Mutational analysis of a nanobody against a Kribbella tetracyclin repressor-like protein

The binder covers a surface of helices and adjoining loops on the tetracyclin repressor-like C-terminal domain-containing protein from Kribbella, where nonpolar side chains lie among arginines and acidic residues. All structures and binding changes described here are computed, and none is confirmed by measurement.

Target sequence: MTPDHPTDQNAVRNLDSPRQLADWAQTLVAHHKRQLASPAPSPRPAGIDDSSSASLHRTWDDLSAGFVSLQHKNLLVDGADPAVLATAFMAALQGGYLLSAIARHTGPLEIAVEMALRQVARSLTDEPPRPHDRSHR

Starting nanobody (VHH): QVQLVESGGGLVQPGGRLRLSCAASGFTDDILKMQWYRQSPGTERELVAAIFSFVPLTDYGDSVKGRFTISRDNAKTTVYLEMNSLKPEDTATYYCSARVGRERYWGRGTQVTVSS

This is the structural model for those sequences.
């Protein structure tokens, strides 16, 4: 799999930070922009429905694993559920792709990605300053 | 060596303006967000503003909403606090903070004094 391919799922299975998730999502936007810029762009190739379903399932599983990884690193608030976050993120991506296909440009996908990342940001823990860190250091 | 360096503090009249800067250097891990806190003598340190590194999202303390704006230089790890309509109650030491993973780093602070 090439670095620019949108199915490079290893990029999100073991996240060390939300930055890696954001960078991965931007590769999806960039790839989709190239698809739409072809001389005769089409919405989606016909006859790959089963392959598309398998690819979507893999992406969903990888996102779930990525959010579990963030949870294990104690980056998520106690009430955050990795499965819920992954499902919401996946739903945003699919809606963004659908609307971008209708609009024939990546604006809707870009909006969906930003919305999903805002939700992730709101799910991150905000550890308070330690008592000895309250000084002027 | 990680470092956060604040600048731009000073003395200003009520209703005046100041722009604070915080330059981050030496960080090898991703900075999750950068923040401004402030503290007056005898009070607890309070959040003034925050900006996330991976998404265009900002937060503000209730007492500064509409008057202060946090921003960043996308080409650098520098964060700004534009302070407008300053009040005597804004007098405090202002601290830059960077959140990296579960760790939090602080600058030395810069004094802002709003006085006639």
């Amino acid at each position: 799999m090439t670095p620019d391919h949108p199915t490079d799922q290893n990029a999100v299975r073991n996240l060390d930070s939300p930055r890696q998730l954001a960078d991965w999502a931007q590769t999806l936007v960039a790839h989709h922009k190239r698809q739409l810029a072809s001389p005769a762009p089409s919405p989606r190739p016909a006859g790959i429905d089963d392959s598309s379903s398998a690819s979507l399932h893999r992406t969903w599983d990888d996102l779930s694993a990525g959010f579990v990884s963030l949870q294990h690193k104690n980056l998520l608030v106690d009430g955050a559920d990795p499965a819920v976050l992954a499902t919401a993120f996946m739903a945003a991506l699919q809606g963004g792709y659908l609307l971008s296909a209708i609009a024939r440009h990546t604006g809707p996908l870009e909006i969906a990605v930003e919305m999903a990342l805002r939700q992730v940001a709101r799910s991150l823990t905000d550890e308070p300053p330690r008592p000895h860190d309250r000084s002027h250091r | 060596q990680v470092q956060l360096v604040e600048s731009g503090g000073g003395l200003v009249q009520p209703g005046g303006r100041l722009r604070l800067s915080c330059a981050a250097s030496g960080f090898t891990d991703d900075i999750l967000k950068m923040q401004w806190y402030r503290q007056s003598p005898g009070t607890e340190r309070e959040l003034v503003a925050a900006i996330f590194s991976f998404v265009p999202l900002t937060d503000y303390g209730d007492s500064v909403k509409g008057r202060f704006t946090i921003s960043r230089d996308n080409a650098k790890t520098t964060v700004y606090l534009e302070m407008n309509s300053l009040k005597p109650e804004d007098t405090a030491t202002y601290y830059c903070s960077a959140r990296v993973g579960r760790e939090r780093y602080w600058g030395r602070g810069t004094q802002v004094t709003v006085s006639s």

Numbering is sequential along each chain, without an antibody scheme. Each design mutates the parent sequence, meaning the best binder so far.

The first design, Phe52Tyr/Val55Met, alters CDR2, where Phe52 rests on target Ala121 and Val55 on target Leu117 and Arg118. When the pair is introduced, the predicted complex is much weaker. No reliable binding geometry emerges, so contacts cannot explain the loss.

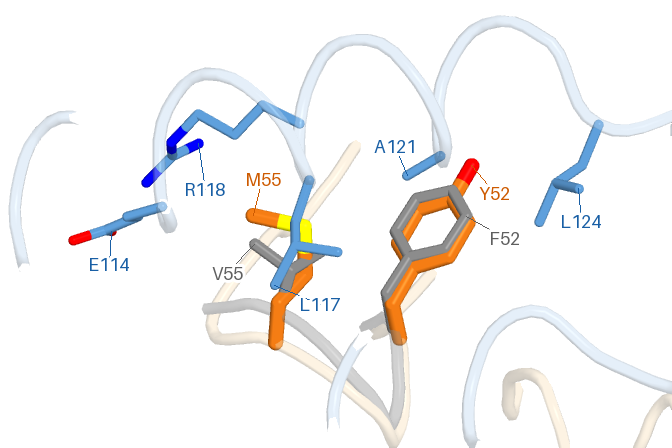
Phe52Tyr/Val55Met near target Leu117, Arg118 and Ala121, with old side chains gray, new ones orange and target residues blue. Only one of the repeated predictions is pictured each time, with dashes for its possible hydrogen bonds; the discussion ignores those that don't recur across predictions.

Arg104Tyr replaces a CDR3 residue that forms a salt bridge with target Asp126. Computationally, this binder compares favorably with the parent sequence and replaces it. Tyr104 lies against target Glu127, Pro128 and Pro129, and binder Arg99 gains a hydrogen bond to target Thr125. The aromatic ring probably suits the nonpolar faces of the prolines.

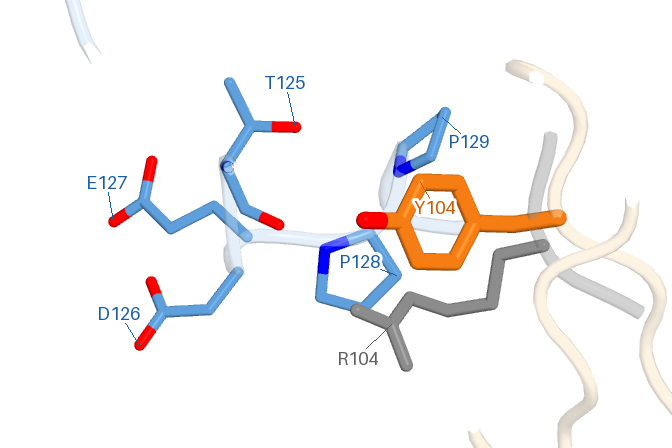
Arg104Tyr beside target Thr125 through Pro129.

Ser53Met/Tyr104Arg changes a CDR2 serine hydrogen-bonded to target Arg19 and the tyrosine on that proline-rich loop. With both adopted, the binder is predicted to bind about as before, and the parent sequence stays. Met53 only grazes target Arg19, as Arg104 does target Asp126. Methionine may offset the reversion, although the contacts do not show how.

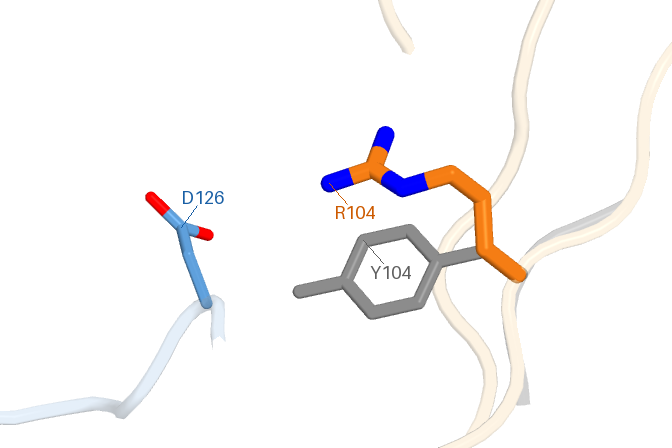
Tyr104Arg near target Asp126, with the old binder laid onto the new pose.

Leu32His/Asp59Ala alters a CDR1 contact with target Pro18 and a CDR2 salt bridge to target Arg122. With these mutations, the modelled complex is much weaker, and its arrangement is uncertain. Alanine cannot form the salt bridge, and histidine may suit the proline less well.

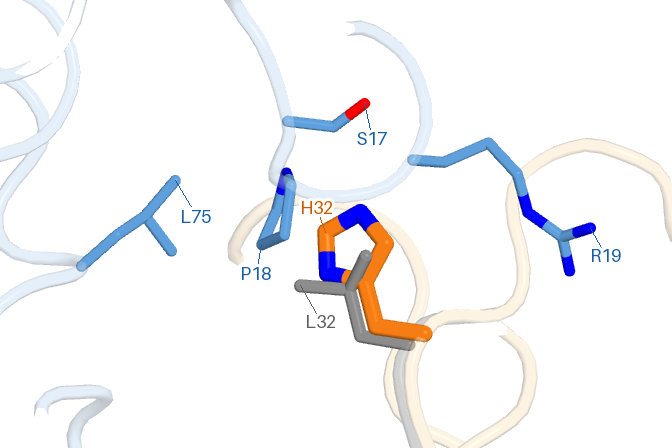
Leu32His near target Ser17, Pro18 and Arg19.

Arg102Phe changes a CDR3 residue lying against target Asn74. In the calculation, this binder compares very unfavorably with the parent sequence. Phe102 merely brushes target Lys73, Asn74 and Leu75, suggesting that a rigid ring fits this loop less well than a flexible, polar chain.

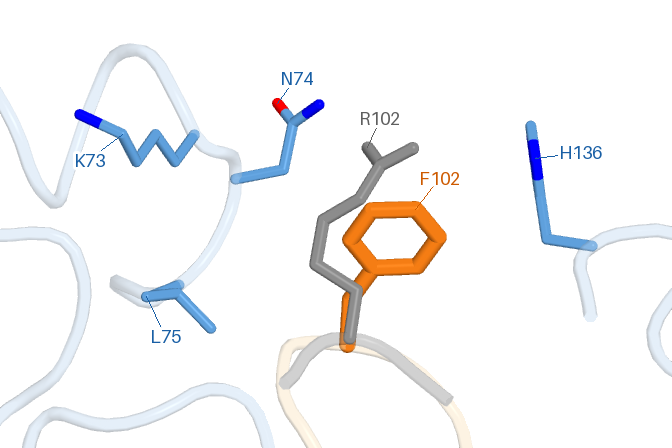
Arg102Phe near target Lys73, Asn74 and Leu75.

Val55Tyr/Tyr104Ile replaces the valine on target Leu117 and Arg118 and the ring on target Glu127 through Pro129. Once both are in place, the binder is expected to bind far more loosely. The model cannot place it reliably, so crowding at position 55 and loss of the ring at 104 remain conjectures.

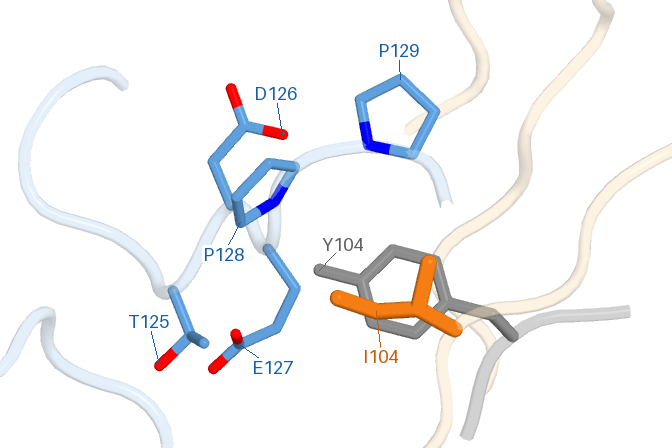
Tyr104Ile beside target Thr125 through Pro129.

Asp59Ile/Tyr104Leu replaces the same ring and the salt-bridge partner of target Arg122. When these are introduced, the predicted complex is weaker. Ile59 touches target Arg122 without pairing its charge, Leu104 reaches only target Glu127, and binder Arg99 loses a hydrogen bond to target Thr125. Both the missing charge and the lost proline contacts may contribute.

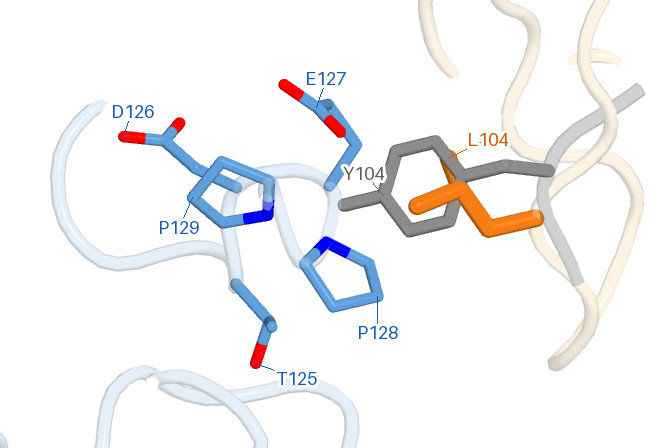
Tyr104Leu beside target Thr125 through Pro129.

Phe52Trp/Pro56Thr changes the ring on target Ala121 and a CDR2 proline that touches target Glu114 and makes a backbone hydrogen bond with target Arg118. Computationally, the design binds better than the parent sequence and takes its place. Trp52 spans target Ala121, Leu124 and Asp126, while Thr56 keeps the backbone bond and adds backbone and side-chain bonds to target Glu114. The broader ring or the new hydrogen-bond donors could be responsible, as neither is tested alone.

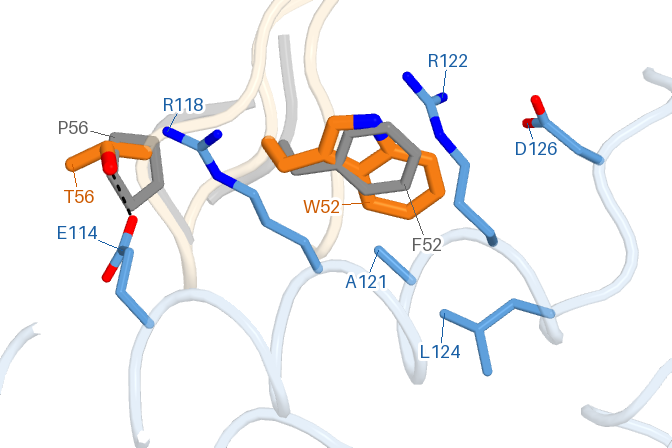
Phe52Trp/Pro56Thr near target Glu114, Arg118, Ala121 and Leu124.

Thr56Ile/Arg99His replaces that threonine and a CDR3 arginine that bonds to target Thr125 and pairs with target Asp126. With both adopted, the binder is predicted to hold the target far more loosely. No dependable structure results, but isoleucine lacks the hydroxyl and histidine lacks arginine's reach, which plausibly costs polar contacts.

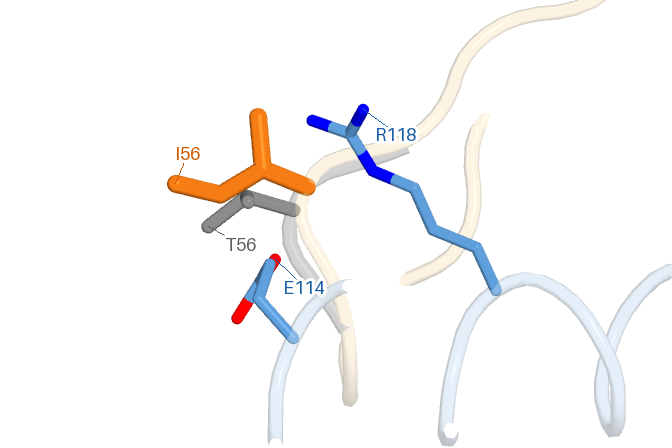
Thr56Ile near target Glu114 and Arg118.

Val55Glu/Thr56His alters neighbors that together engage target Glu114, Leu117 and Arg118. When the pair is introduced, the modelled complex is much weaker. Its geometry is unresolved, though repulsion between binder Glu55 and target Glu114 is one possible cause.

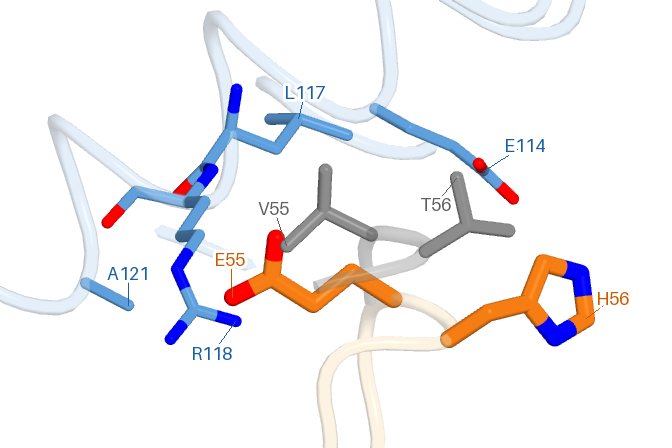
Val55Glu/Thr56His near target Glu114, Leu117 and Arg118.

Asp30Pro/Thr56Asp changes a CDR1 aspartate bonded to target Ser17 and paired with target Arg19, along with the threonine bonded to target Glu114. Computed binding is less favorable than for the parent sequence. Pro30 only leans on target Arg19, and binder Arg102 loses its bond to the target Asn74 backbone. Asp56 keeps the backbone bonds but brings a negative charge near target Glu114, which probably repels it.

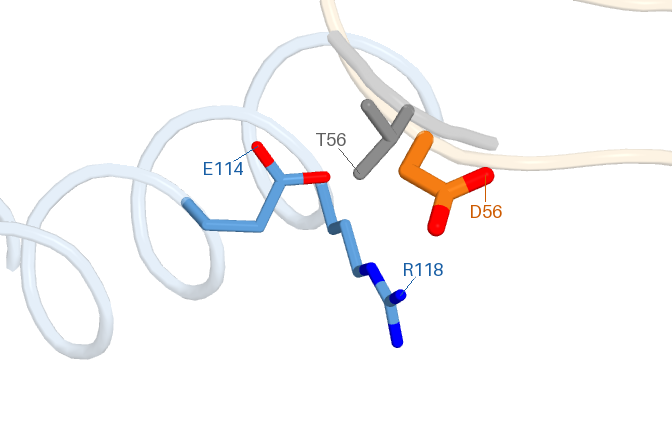
Thr56Asp near target Glu114 and Arg118.

Leu57Glu replaces a CDR2 leucine resting on target Arg122. Once it is made, the binder is expected to bind much more loosely. Glu57 forms a salt bridge with target Arg118, but the bridge from binder Asp59 to target Arg122 disappears. The leucine may hold that arginine in position, a role the new charge pair does not fill.

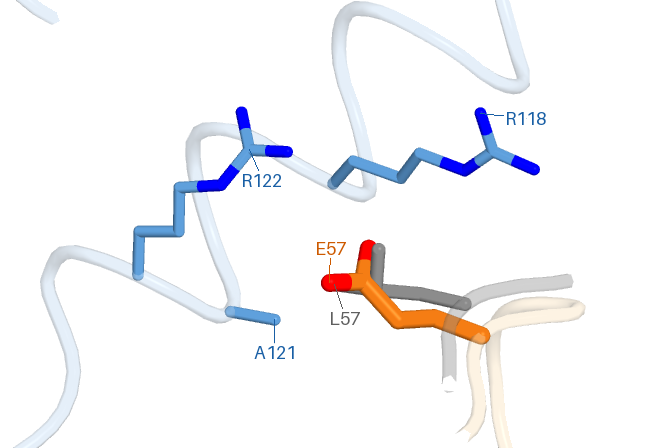
Leu57Glu near target Arg118, Ala121 and Arg122.

Trp52Met/Arg102His replaces the ring spanning target Ala121, Leu124 and Asp126 and the arginine bonded to target Asn74. With these mutations, the predicted complex is much weaker. Met52 touches only target Ala121, while His102 bonds to the target Lys73 backbone and contacts target Asn74 and Leu75. Binder Asp59 also loses its salt bridge, and the losses apparently outweigh the new contacts.

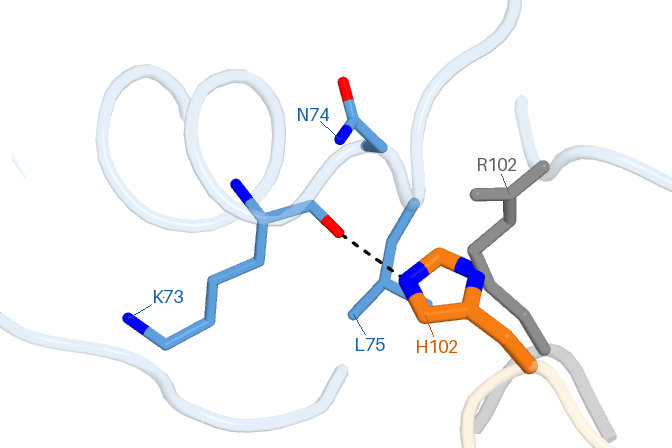
Arg102His near target Lys73, Asn74 and Leu75.

Leu32Ile/Ser53Asn changes the leucine on target Pro18 and the serine bonded to target Arg19. Computationally, this binder compares favorably and becomes the parent sequence. Ile32 keeps the proline contact, Asn53 has no persistent partner, and binder Phe54 extends to target Leu117. Binder Lys76 no longer sits close to target Arg19, so better seating and reduced repulsion may explain the gain.

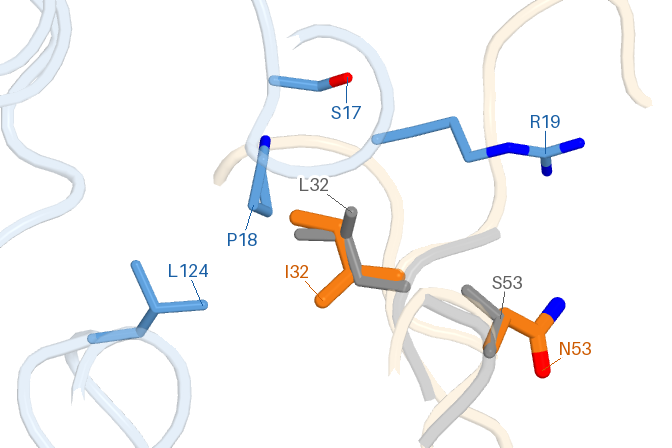
Leu32Ile/Ser53Asn near target Pro18, Arg19 and Leu124.

Ile32Pro/Thr56Ser alters the contact with target Pro18 and the residue bonded to target Glu114 and Arg118. With both adopted, the binder is predicted to bind far more loosely. Pro32 still meets target Pro18, but Ser56 keeps only the backbone bonds, and binder Lys76 again approaches target Arg19. Threonine's methyl group may orient its hydroxyl, and proline may distort CDR1.

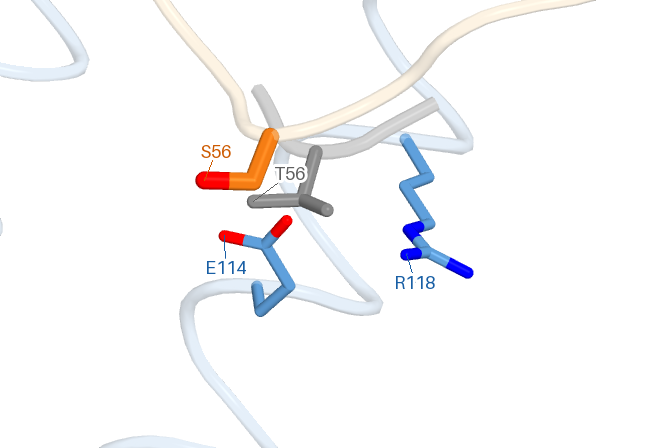
Thr56Ser near target Glu114 and Arg118.

Phe54Ile/Leu57Gln replaces a CDR2 ring nestled among target Pro18, Arg19, Ala22, Leu117, Ala121 and Leu124, plus the leucine on target Arg122. When these are introduced, the modelled complex is much weaker. It has no well-defined arrangement, so lost nonpolar packing is only a plausible explanation.

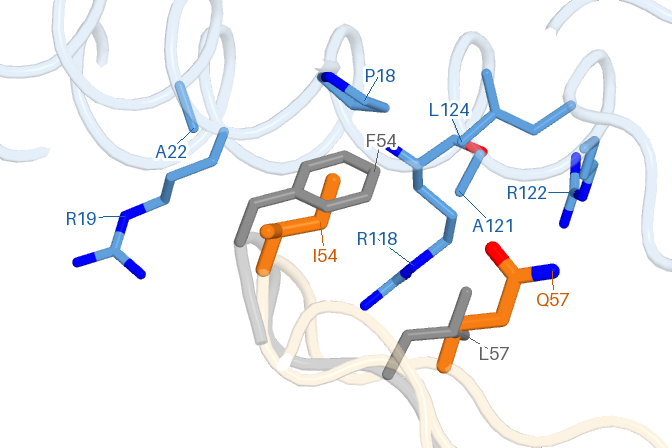
Phe54Ile/Leu57Gln near target Pro18, Ala22, Ala121 and Arg122.

The best design overall carries Leu32Ile/Phe52Trp/Ser53Asn/Pro56Thr/Arg104Tyr. It is predicted to bind far better than the starting nanobody, with a confidently modelled interface.

Final sequence: QVQLVESGGGLVQPGGRLRLSCAASGFTDDIIKMQWYRQSPGTERELVAAIWNFVTLTDYGDSVKGRFTISRDNAKTTVYLEMNSLKPEDTATYYCSARVGREYYWGRGTQVTVSS

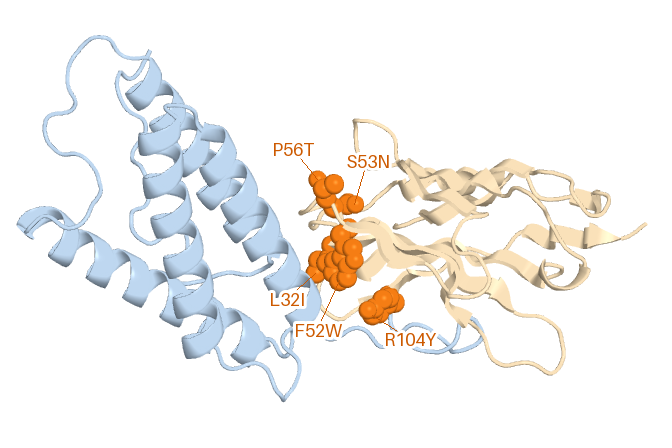
The final complex, with the target pale blue, the binder pale orange and side chains that differ from the start as orange spheres.

On the target's helices, the predictions favor a nonpolar binder core, with aromatic Trp52 and Phe54 around target Ala121 and aliphatic Ile32, Val55 and Leu57 nearby. They favor matched polar partners around it, namely Asp30 for target Ser17 and Arg19, Thr56 for target Glu114, and Asp59 for target Arg122. On the loops, they favor Tyr104 against target Pro128 and Pro129, and long arginines at binder positions 99 and 102 for target Thr125 and Asn74. Single mutations support these preferences only at positions 57, 102 and 104, and the rest are inferred from pairs. The predictions disfavor designs that put an acid near target Glu114, enlarge Val55, trade the interface rings for aliphatic chains, or gain a new contact at the cost of the salt bridge to target Arg122.